Sequence changes in a three-helix minibinder modelled against a Coq7 family protein

The site treated here sets a mixed chemical problem. Greasy side chains, mainly isoleucine and leucine, lie among lysines, arginines, histidines and glutamines, so a binder has to cover oil and answer positive charge within one small surface. The target is a Coq7 family protein from Neorickettsia; proteins of this family are best known for a hydroxylation step in ubiquinone synthesis. The binder is a 65-residue minibinder. Structures and outcomes alike are computed: nothing was tested at the bench, and each effect on binding is a model's prediction. Whether any of these designs really binds is unknown.

Target sequence: MKAGPLIERILRVNHAGESAAVYIYRGQLRGLKNNPEKRELIYEMMKTEQKHLQFFHSQIIQLRARPTILLGVWKGIAFGVGYLSAKAGIQVAMSCTAAIEDTIDRHYQKQIKFLTKVKPNEPQLLEKIVQFHQEEVEHKDIGLANEAKKAPFHSIITGVVSLGCRVGIFIAEKI

Starting binder sequence: SREELLFEIKEKIIEVKIKMFENGEISFNDIYFLKYLIDYFDDLVIFGEDNEEEPEEFLKLLEEL

The predicted pose of the binder on its target:
Amino acid sequence: MKAGPLIERILRVNHAGESAAVYIYRGQLRGLKNNPEKRELIYEMMKTEQKHLQFFHSQIIQLRARPTILLGVWKGIAFGVGYLSAKAGIQVAMSCTAAIEDTIDRHYQKQIKFLTKVKPNEPQLLEKIVQFHQEEVEHKDIGLANEAKKAPFHSIITGVVSLGCRVGIFIAEKI
Amino acid sequence: SREELLFEIKEKIIEVKIKMFENGEISFNDIYFLKYLIDYFDDLVIFGEDNEEEPEEFLKLLEEL
């Protein structure tokens, strides 16, 4: 059973986004030192993203879709961003997390609105995207509650990260 | 065990690769699908938790191919 172009595009973009999220957190865990409380927090957020990724992974295989051809590049960029943000300090790491989750939140909102109108023959997909959207909002709130706004250059970090994520989404929609 | 599951997964991916080459025509999407299976296996080995849950699920998905 093969996905149609609409479902394949959604799977490709969401799989790329969840893969990036997991690798950002892996980079943050590698770069963050001497902060067991924040490391545990980041680890739990990573586990949630891994569950999201697992759903899109299974859908790609079951529906014979393909991931973005730039998946390895996005994993590498995401890991580097996560690592450097954590090396710069917990405030920068949380600022980066909040910006990423805000972008994902807005992306899922657009997808939910679109899928509610189109009502594709994949009812489980909308249900899962709604669930994942709620969990991403929770992660954004965690980042904001954990010193994200205290980061030096928080507004610049938010702008750069949001732009990078939006570029990544645009590219994953195409290839 | 986890190690036995990972071995079975590796063997199954090789079977998929062999079937693709035997069929003669390999599309761009087929190459990237195979690459994805290999990359996911590598991630599972490097970053996977020490349990059988994720390997069992991956193997089940591969067996449906």
């Amino acid at each position: 059973m093969k996905a149609g172009p609409l479902i394949e595009r959604i799977l490709r973009v969401n799989h790329a986004g969840e893969s990036a999220a997991v690798y950002i957190y892996r980079g943050q865990l590698r770069g963050l030192k001497n902060n067991p409380e924040k490391r545990e927090l980041i680890y739990e957020m990573m586990k949630t993203e891994q569950k999201h990724l697992q759903f899109f992974h299974s859908q790609i295989i079951q529906l014979r879709a393909r991931p973005t051809i730039l998946l390895g590049v996005w994993k590498g960029i995401a890991f580097g961003v996560g690592y450097l943000s954590a090396k710069a300090g917990i405030q920068v790491a949380m600022s980066c997390t909040a910006a990423i989750e805000d972008t994902i939140d807005r992306h899922y909102q657009k997808q939910i609105k679109f899928l509610t109108k189109v009502k594709p023959n994949e009812p489980q997909l909308l249900e899962k995207i709604v669930q994942f959207h709620q969990e991403e909002v929770e992660h954004k709130d965690i980042g904001l509650a954990n010193e994200a706004k205290k980061a030096p250059f928080h507004s610049i970090i938010t702008g750069v990260v949001s732009l990078g994520c939006r570029v990544g989404i645009f590219i994953a929609e195409k290839i | 065990s986890r190690e036995e599951l990972l071995f079975e997964i590796k063997e199954k991916i090789i079977e998929v690769k062999i079937k693709m080459f035997e069929n003669g025509e390999i599309s761009f999407n087929d190459i990237y699908f195979l690459k994805y299976l290999i990359d996911y296996f590598d991630d599972l080995v490097i970053f996977g938790e020490d349990n059988e849950e994720e390997p069992e699920e991956f193997l089940k998905l591969l067996e449906e191919l």

In the starting model, helix 2 of the binder carries most of the interface. Its Phe28 and Tyr32 lie against the target's Ile69, Phe33 and Leu37 cover Ile61, Tyr36 and Tyr40 meet His57, and Asp43 pairs with Lys75. Helix 3 adds Phe58 and Leu61, both against Ile61. Each mutant below is built on the working design, meaning the best-scoring one so far, and is compared with it.

Mutant 1. The changes are Tyr40 to Asp, in helix 2, and Glu49 to Ser, in the loop that follows. Tyr40 hydrogen-bonds to the target's Gln54 and lies against His57; Glu49 hydrogen-bonds to Tyr43 and forms a salt bridge with Lys47. The mutant scores below the working design, which is kept. The model offers no reliable pose, so new contacts cannot be read. Losing a ring beside His57 and a negative charge beside Lys47 may both contribute.

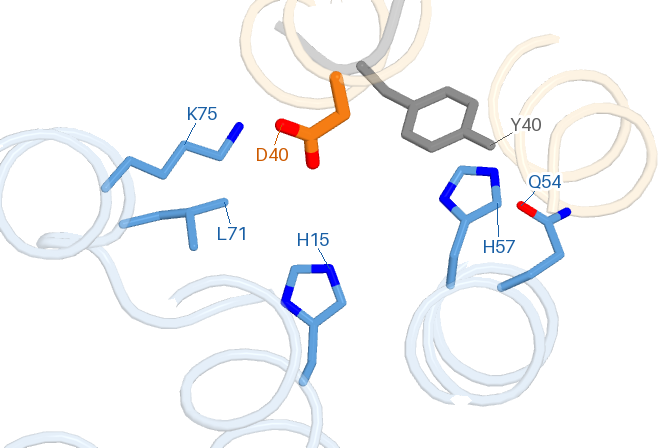
The change Tyr40 to Asp, laid onto the earlier design's pose, with the old side chain in gray, the new one in orange and target residues including Gln54 and His57 in blue. Only one of the repeated predictions is pictured each time, with dashes for its possible hydrogen bonds; the description keeps to bonds found in a majority of the models.

Mutant 2. Here Tyr36 to Gln is the sole change. In the middle of helix 2, Tyr36 hydrogen-bonds to the target's His15 and His57 and also rests against Ile60, Pro67 and Leu71. The calculation disfavors the mutant, and the working design stands. No trustworthy pose is predicted. Perhaps glutamine suits this patch poorly because it brings a polar group without an aromatic ring to cover the greasy residues.

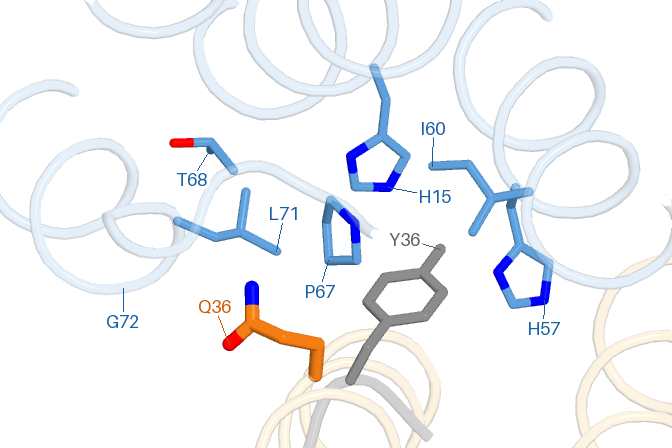
The change Tyr36 to Gln, laid onto the earlier design's pose, near the target's His15, His57, Ile60, Pro67 and Leu71.

Mutant 3. Three changes are combined: Phe33 to Met and Phe47 to Tyr in helix 2, and Glu54 to Lys at the start of helix 3. Phe33 covers the target's Ile61, Phe47 lies on Tyr23 and Arg26, and Glu54 only grazes Gln54. This mutant is expected to be a weaker binder, so none of its changes is carried forward. Its pose is too uncertain to interpret, and the three effects cannot be separated. One possible cost is the added positive charge of Lys54, facing a target surface already rich in lysine and arginine.

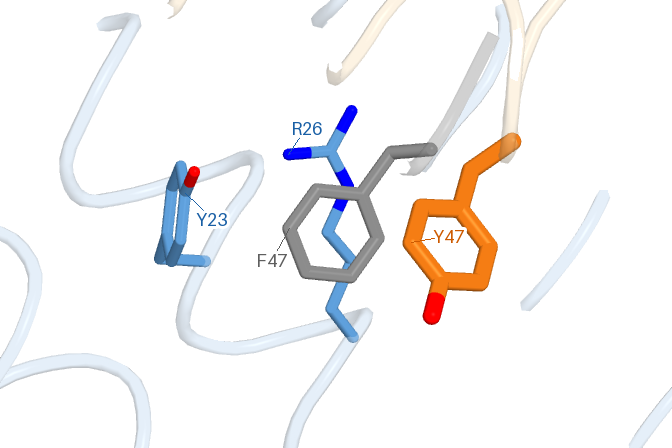
The change Phe47 to Tyr, laid onto the earlier design's pose, near the target's Tyr23 and Arg26.

Mutant 4. Glu11 to Ile, in helix 1, is joined by Tyr36 to Gly. Glu11 has no steady contact with the target, whereas Tyr36 makes the broad set of contacts described for mutant 2. The mutant scores far above its parent and becomes the working design, with Ile11 and Gly36 carried forward. Gly36 itself does little more than graze Pro67. Around it, the binder's Asp39 now lies against Leu71 and pairs with Lys75, and Tyr40 reaches Ile61; Glu49 loses Tyr43, and Phe58 loses His57. Removing a bulky side chain may let its neighbors settle closer, but the share owed to Ile11 is unknown.

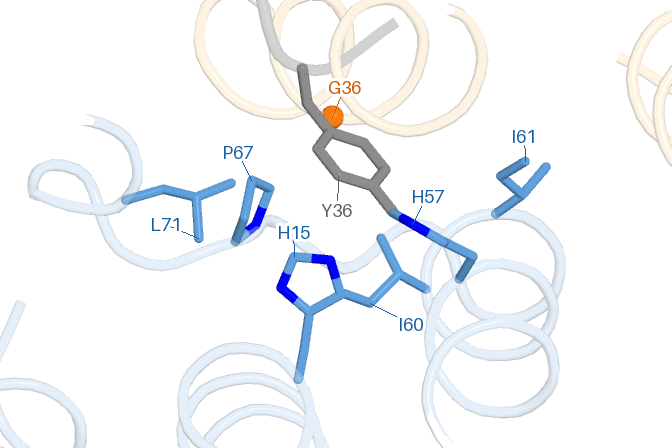
The change Tyr36 to Gly, near the target's His15, His57, Ile60, Ile61, Pro67 and Leu71.

Mutant 5. The changes are Phe28 to Leu and Asn29 to Leu, at the start of helix 2, and Leu65 to Val, at the binder's C-terminus. Phe28 lies on the target's Arg66 and Ile69, Asn29 sits at the edge of Arg66, and Leu65 rests on Arg64. The prediction is a far weaker binder, and the working design is unchanged. No pose can be relied on. Leucine lacks the flat aromatic face that Phe28 offers to Arg66, which may be part of the loss.

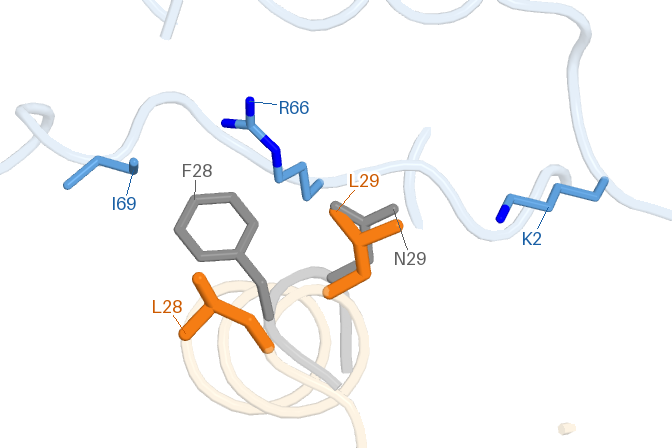
The changes Phe28 to Leu and Asn29 to Leu, near the target's Lys2, Arg66 and Ile69.

Mutant 6. Tyr40 to Trp is paired with Leu65 to Asp. In the working design Tyr40 covers the target's His57 and Ile61, while Leu65 touches Arg64. The calculation strongly disfavors the pair, and both changes are dropped. With no dependable pose, the cause stays open. Tryptophan is larger than tyrosine and may not fit the same space; an acid beside Arg64, favorable by charge alone, evidently does not compensate.

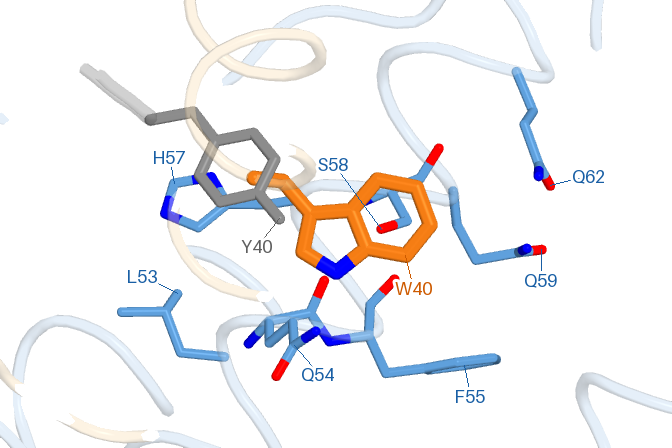
The change Tyr40 to Trp, laid onto the earlier design's pose, near target residues including Gln54, His57, Ser58 and Gln62.

Mutant 7. Ile46 to Asp, late in helix 2, comes with Leu65 to Glu. Ile46 has slight contact with the target's Tyr23 and Arg26, and Leu65 lies on Arg64. The mutant scores far below the working design, which is retained. The model settles on no clear pose. Such modest contacts do not explain so large a drop, especially as both new acids would face arginine.

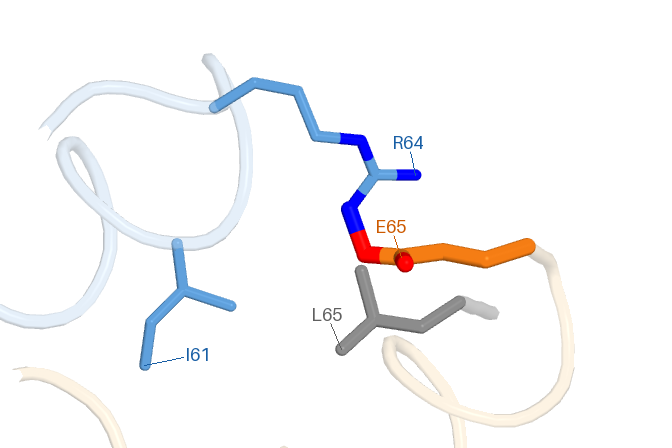
The change Leu65 to Glu, near the target's Ile61 and Arg64.

Mutant 8. The changes are Tyr32 to His, in helix 2, and Phe58 to Pro, in helix 3. Tyr32 covers the target's Arg66 and Ile69; Phe58 covers Ile61. A much weaker binder is predicted, and the working design remains as it was. No contacts can be assigned with confidence. Proline is a poor fit inside a helix, so damage to helix 3 is a plausible cause, though His32 is not cleared.

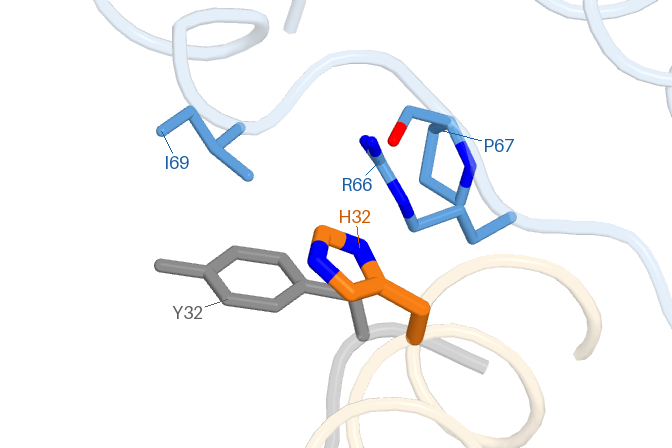
The change Tyr32 to His, laid onto the earlier design's pose, near the target's Arg66, Pro67 and Ile69.

Mutant 9. Three helix 2 changes come together: Asp39 to Glu, Asp43 to Ser and Phe47 to Ile. Asp39 hydrogen-bonds to the target's His15, pairs with Lys75 and lies against Leu71. Asp43 hydrogen-bonds to His57 and also pairs with Lys75. Phe47 reaches Val22, Tyr23, Arg26, Gln50 and Leu53. The calculation places this mutant far below the working design, so nothing is carried forward. The predicted pose is unreliable. Serine removes a negative charge facing Lys75, a likely cost, but the loss of the ring at position 47 could matter as well.

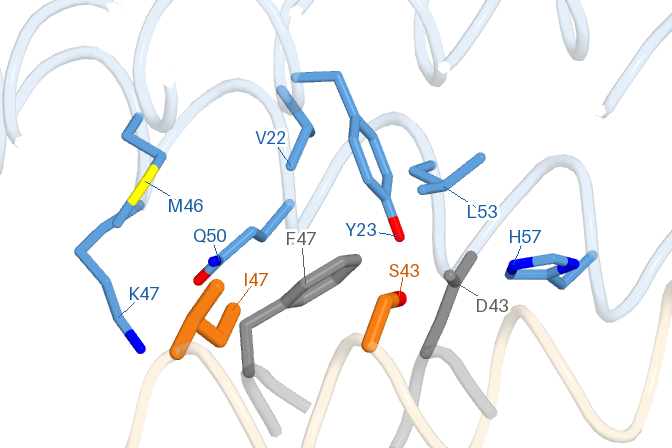
The changes Asp43 to Ser and Phe47 to Ile, laid onto the earlier design's pose, near target residues including Tyr23, Gln50, Leu53 and His57.

Mutant 10. Phe28 to Tyr, Tyr32 to Val and Asp39 to Met are all in helix 2. Phe28 and Tyr32 both lie against the target's Arg66 and Ile69, and Asp39 has the His15, Leu71 and Lys75 contacts just described. The score is about level with that of the working design, which is kept. Tyr28 still covers Ile69, Val32 touches Arg66, Pro67 and Ile69, and Met39 rests against Leu71 and Lys75. Elsewhere Asn29 gains Arg66, Asp43 loses its hydrogen bond to His57, and Phe47 loses Val22 and Gln50. The new side chains probably hold level because they still cover the greasy surface, even without the charge at position 39.

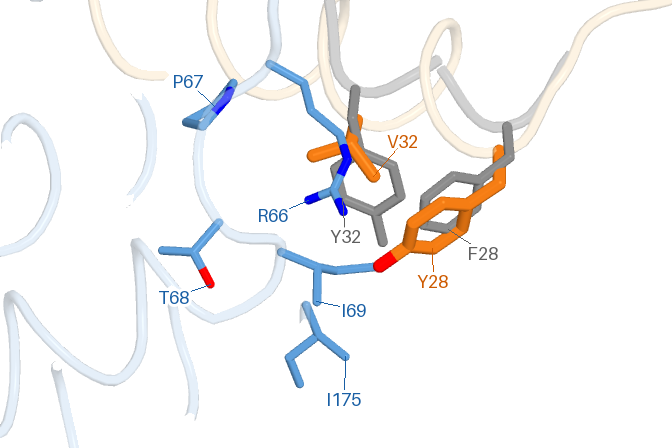
The changes Phe28 to Tyr and Tyr32 to Val, near the target's Arg66, Pro67, Thr68, Ile69 and Ile175.

Mutant 11. The changes are Phe28 to Ala, Gly36 to Ala and Phe58 to Tyr. Phe28 covers the target's Arg66 and Ile69, Gly36 grazes Pro67, and Phe58 lies on Ile61. The mutant is expected to be a far weaker binder, and the working design is untouched. Again no pose is firm enough to read. Alanine is too small to replace the cover that Phe28 gives, a probable contribution, but the three changes are not separated.

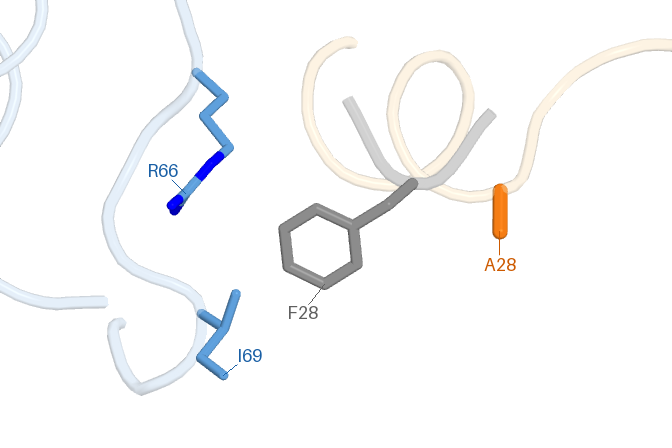
The change Phe28 to Ala, laid onto the earlier design's pose, near the target's Arg66 and Ile69.

Mutant 12. Asp43 to Ser returns, now with Leu65 to Thr. Asp43 hydrogen-bonds to the target's His57 and pairs with Lys75; Leu65 lies on Arg64. The pair is strongly disfavored by the calculation and is not carried forward. The model gives no usable pose. As in mutant 9, an uncharged serine cannot answer Lys75, which is the simplest reading, with Thr65 as a possible partner in the loss.

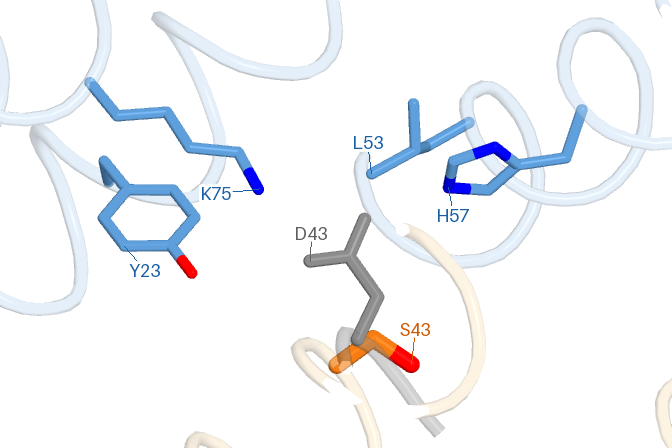
The change Asp43 to Ser, laid onto the earlier design's pose, near the target's Tyr23, Leu53, His57 and Lys75.

Mutant 13. Asp39 to Trp, in helix 2, is combined with Glu54 to Leu, in helix 3. Asp39 meets the target's His15, Leu71 and Lys75, and Glu54 lies against Gln54. The combination scores far below the working design, which stays in place. New contacts cannot be stated with confidence. Since Met39 holds level in mutant 10, lost charge at position 39 is a weak explanation by itself; the bulk of tryptophan may be harder to place.

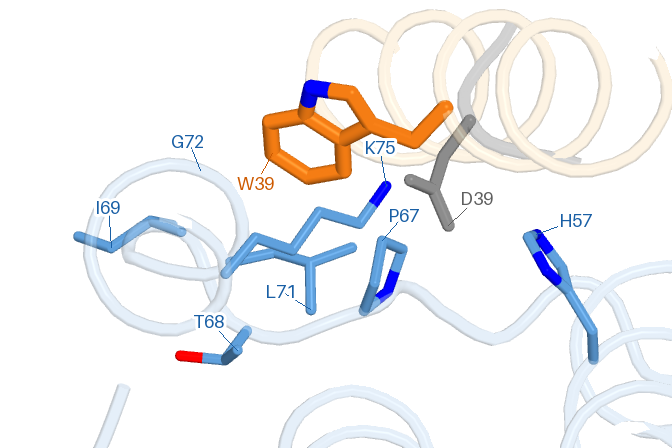
The change Asp39 to Trp, near target residues including His57, Pro67, Leu71 and Lys75.

Mutant 14. Glu54 to Asp is tested alone. Glu54 lies against the target's Gln54 at the start of helix 3. The result is about the same as for the working design, and Glu54 is kept. The backbone of Asp54 now hydrogen-bonds to Gln54. Nearby, Asp50 gains a hydrogen bond to Tyr43, Glu52 gains contact with Lys47 and a backbone hydrogen bond to Gln50, and Phe47 loses Gln50. Aspartate keeps the negative charge on a shorter side chain, which probably explains why so little changes overall.

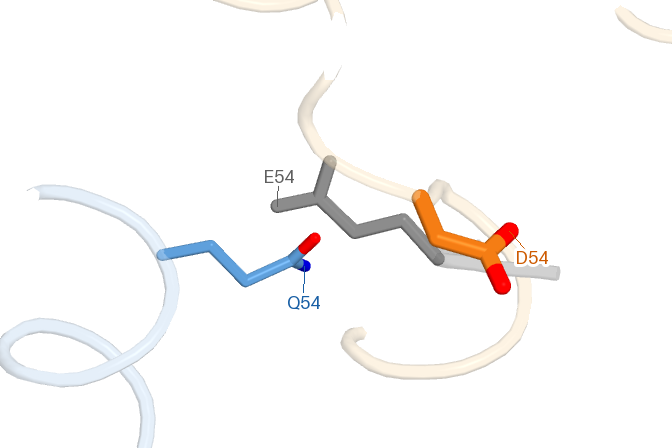
The change Glu54 to Asp, near the target's Gln54.

Mutant 15. Phe58 to Leu is the one change. From helix 3, Phe58 covers the target's Ile61. The mutant scores far below the working design, and Phe58 stays. No pose is predicted with confidence, but the loss belongs to this position alone. Leucine is greasy too, so greasiness is not enough; the larger, aromatic side chain of phenylalanine seems to be needed.

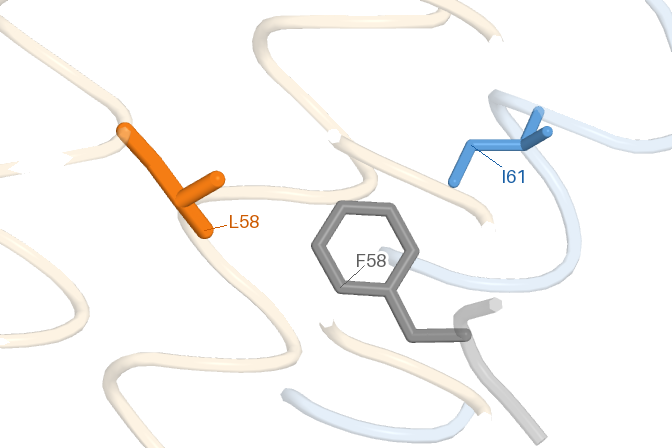
The change Phe58 to Leu, laid onto the earlier design's pose, near the target's Ile61.

Mutant 16. Tyr40 to Gln, also a single change, replaces the ring that lies on the target's His57 and Ile61. A far weaker binder is predicted, and Tyr40 is retained. The pose is not reliable. Glutamine can form hydrogen bonds but has no ring to cover Ile61 and His57, a likely reason for the loss.

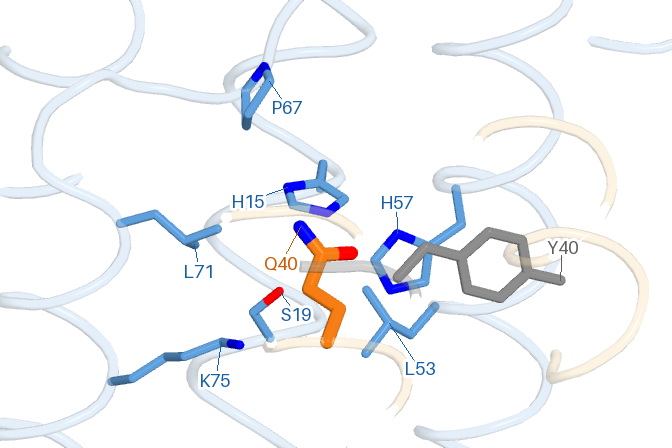
The change Tyr40 to Gln, laid onto the earlier design's pose, near target residues including Leu53, His57, Leu71 and Lys75.

Mutant 17. Phe47 to Tyr, previously one of three changes in mutant 3, is now made alone. Phe47 touches the target's Val22, Tyr23, Arg26, Gln50 and Leu53. The calculation favors the mutant, and Tyr47 enters the working design. Tyr47 keeps only Tyr23 and Arg26, while the binder's Asp43 exchanges its His57 and Lys75 contacts for a salt bridge with Arg26. Tyrosine keeps the ring and adds a polar hydroxyl, which may suit this partly charged edge better.

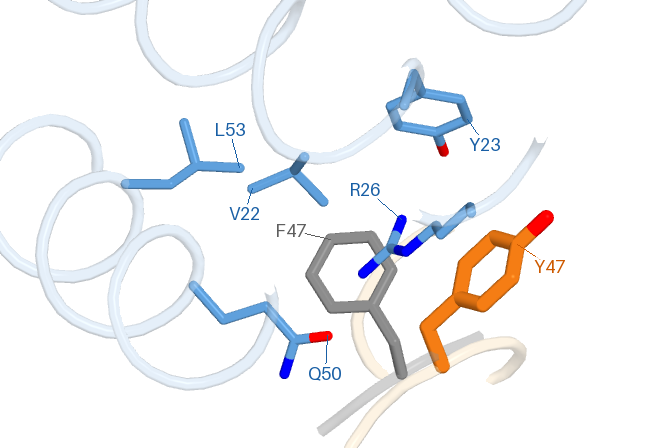
The change Phe47 to Tyr, near the target's Val22, Tyr23, Arg26, Gln50 and Leu53.

Mutant 18. The changes are Ile26 to Phe, in the loop before helix 2, and Glu57 to Gln and Leu61 to Asp, both in helix 3. Ile26 has no steady target contact, Glu57 hydrogen-bonds to the target's Gln54, and Leu61 lies on Ser58, Ile61 and Gln62. The mutant scores above its parent, and all three changes are carried forward. Asp61 keeps its predecessor's contacts and adds hydrogen bonds to Ser58 and Gln62; Gln57 only skims Gln54, Ser58 and Gln62, and Phe26 still touches nothing steadily. Elsewhere Met20 and Glu25 gain Arg64, the latter by a salt bridge, and Asn29 gains Arg66, while Asp39 loses Leu71 and Leu65 loses Arg64. A polar side chain between Ser58 and Gln62 is a reasonable cause, but the three changes are not isolated.

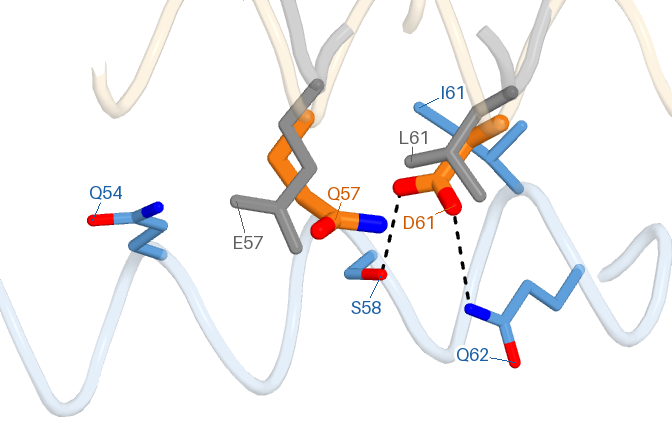
The changes Glu57 to Gln and Leu61 to Asp, near the target's Gln54, Ser58, Ile61 and Gln62.

The last mutant is the best design overall, and it scores far above the starting one. It differs from the start by Ile11, Phe26, Gly36, Tyr47, Gln57 and Asp61, and its interface is predicted with confidence.

Final binder sequence: SREELLFEIKIKIIEVKIKMFENGEFSFNDIYFLKGLIDYFDDLVIYGEDNEEEPEQFLKDLEEL

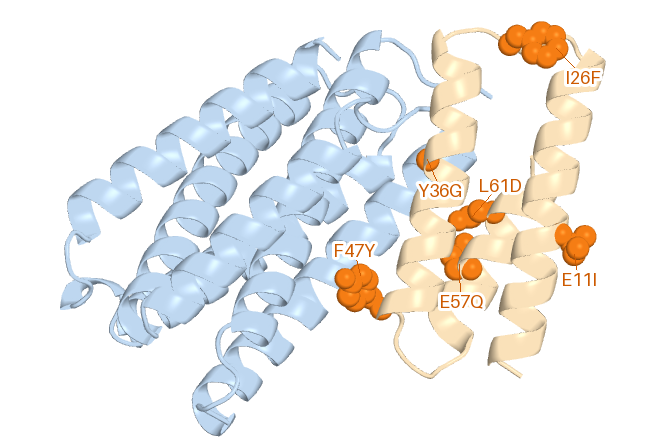
The whole final complex, with the target in pale blue, the binder in pale orange and the side chains that differ from the start as orange spheres.

What this target wants from a binder, as far as the predictions go, is a greasy, largely aromatic helix 2 with acids placed opposite the basic residues. The firmest lessons come from single changes. Position 40 favors tyrosine over glutamine, against His57 and Ile61. Position 58 favors phenylalanine over leucine, on Ile61. Position 47 favors tyrosine over phenylalanine, beside Tyr23 and Arg26. Position 54 accepts either acid.

Other lessons keep some doubt because changes came together. Position 28 appears to want a ring, since tyrosine is tolerated there while leucine and alanine appear only in losing sets. Position 32 accepts tyrosine or valine against Arg66 and Ile69. Position 43 seems to need its acid, which answers Lys75 and Arg26 in the final model; serine fails twice, each time in company. Position 39 tolerates methionine, but tryptophan and even glutamate occur in losing sets. At position 36 glycine accompanies the largest gain, whereas glutamine alone is disfavored. Aspartate at 61, near Ser58 and Gln62, belongs to a favorable set, and Glu25 and Asp30 both pair with Arg64 in the final model.

The predictions therefore favor keeping the rings at 40 and 58, keeping acids near the lysines and arginines, and leaving room at 36. They advise against proline within helix 3 and against casual changes at Leu65, whose every replacement sits in a losing set, though none was tested alone.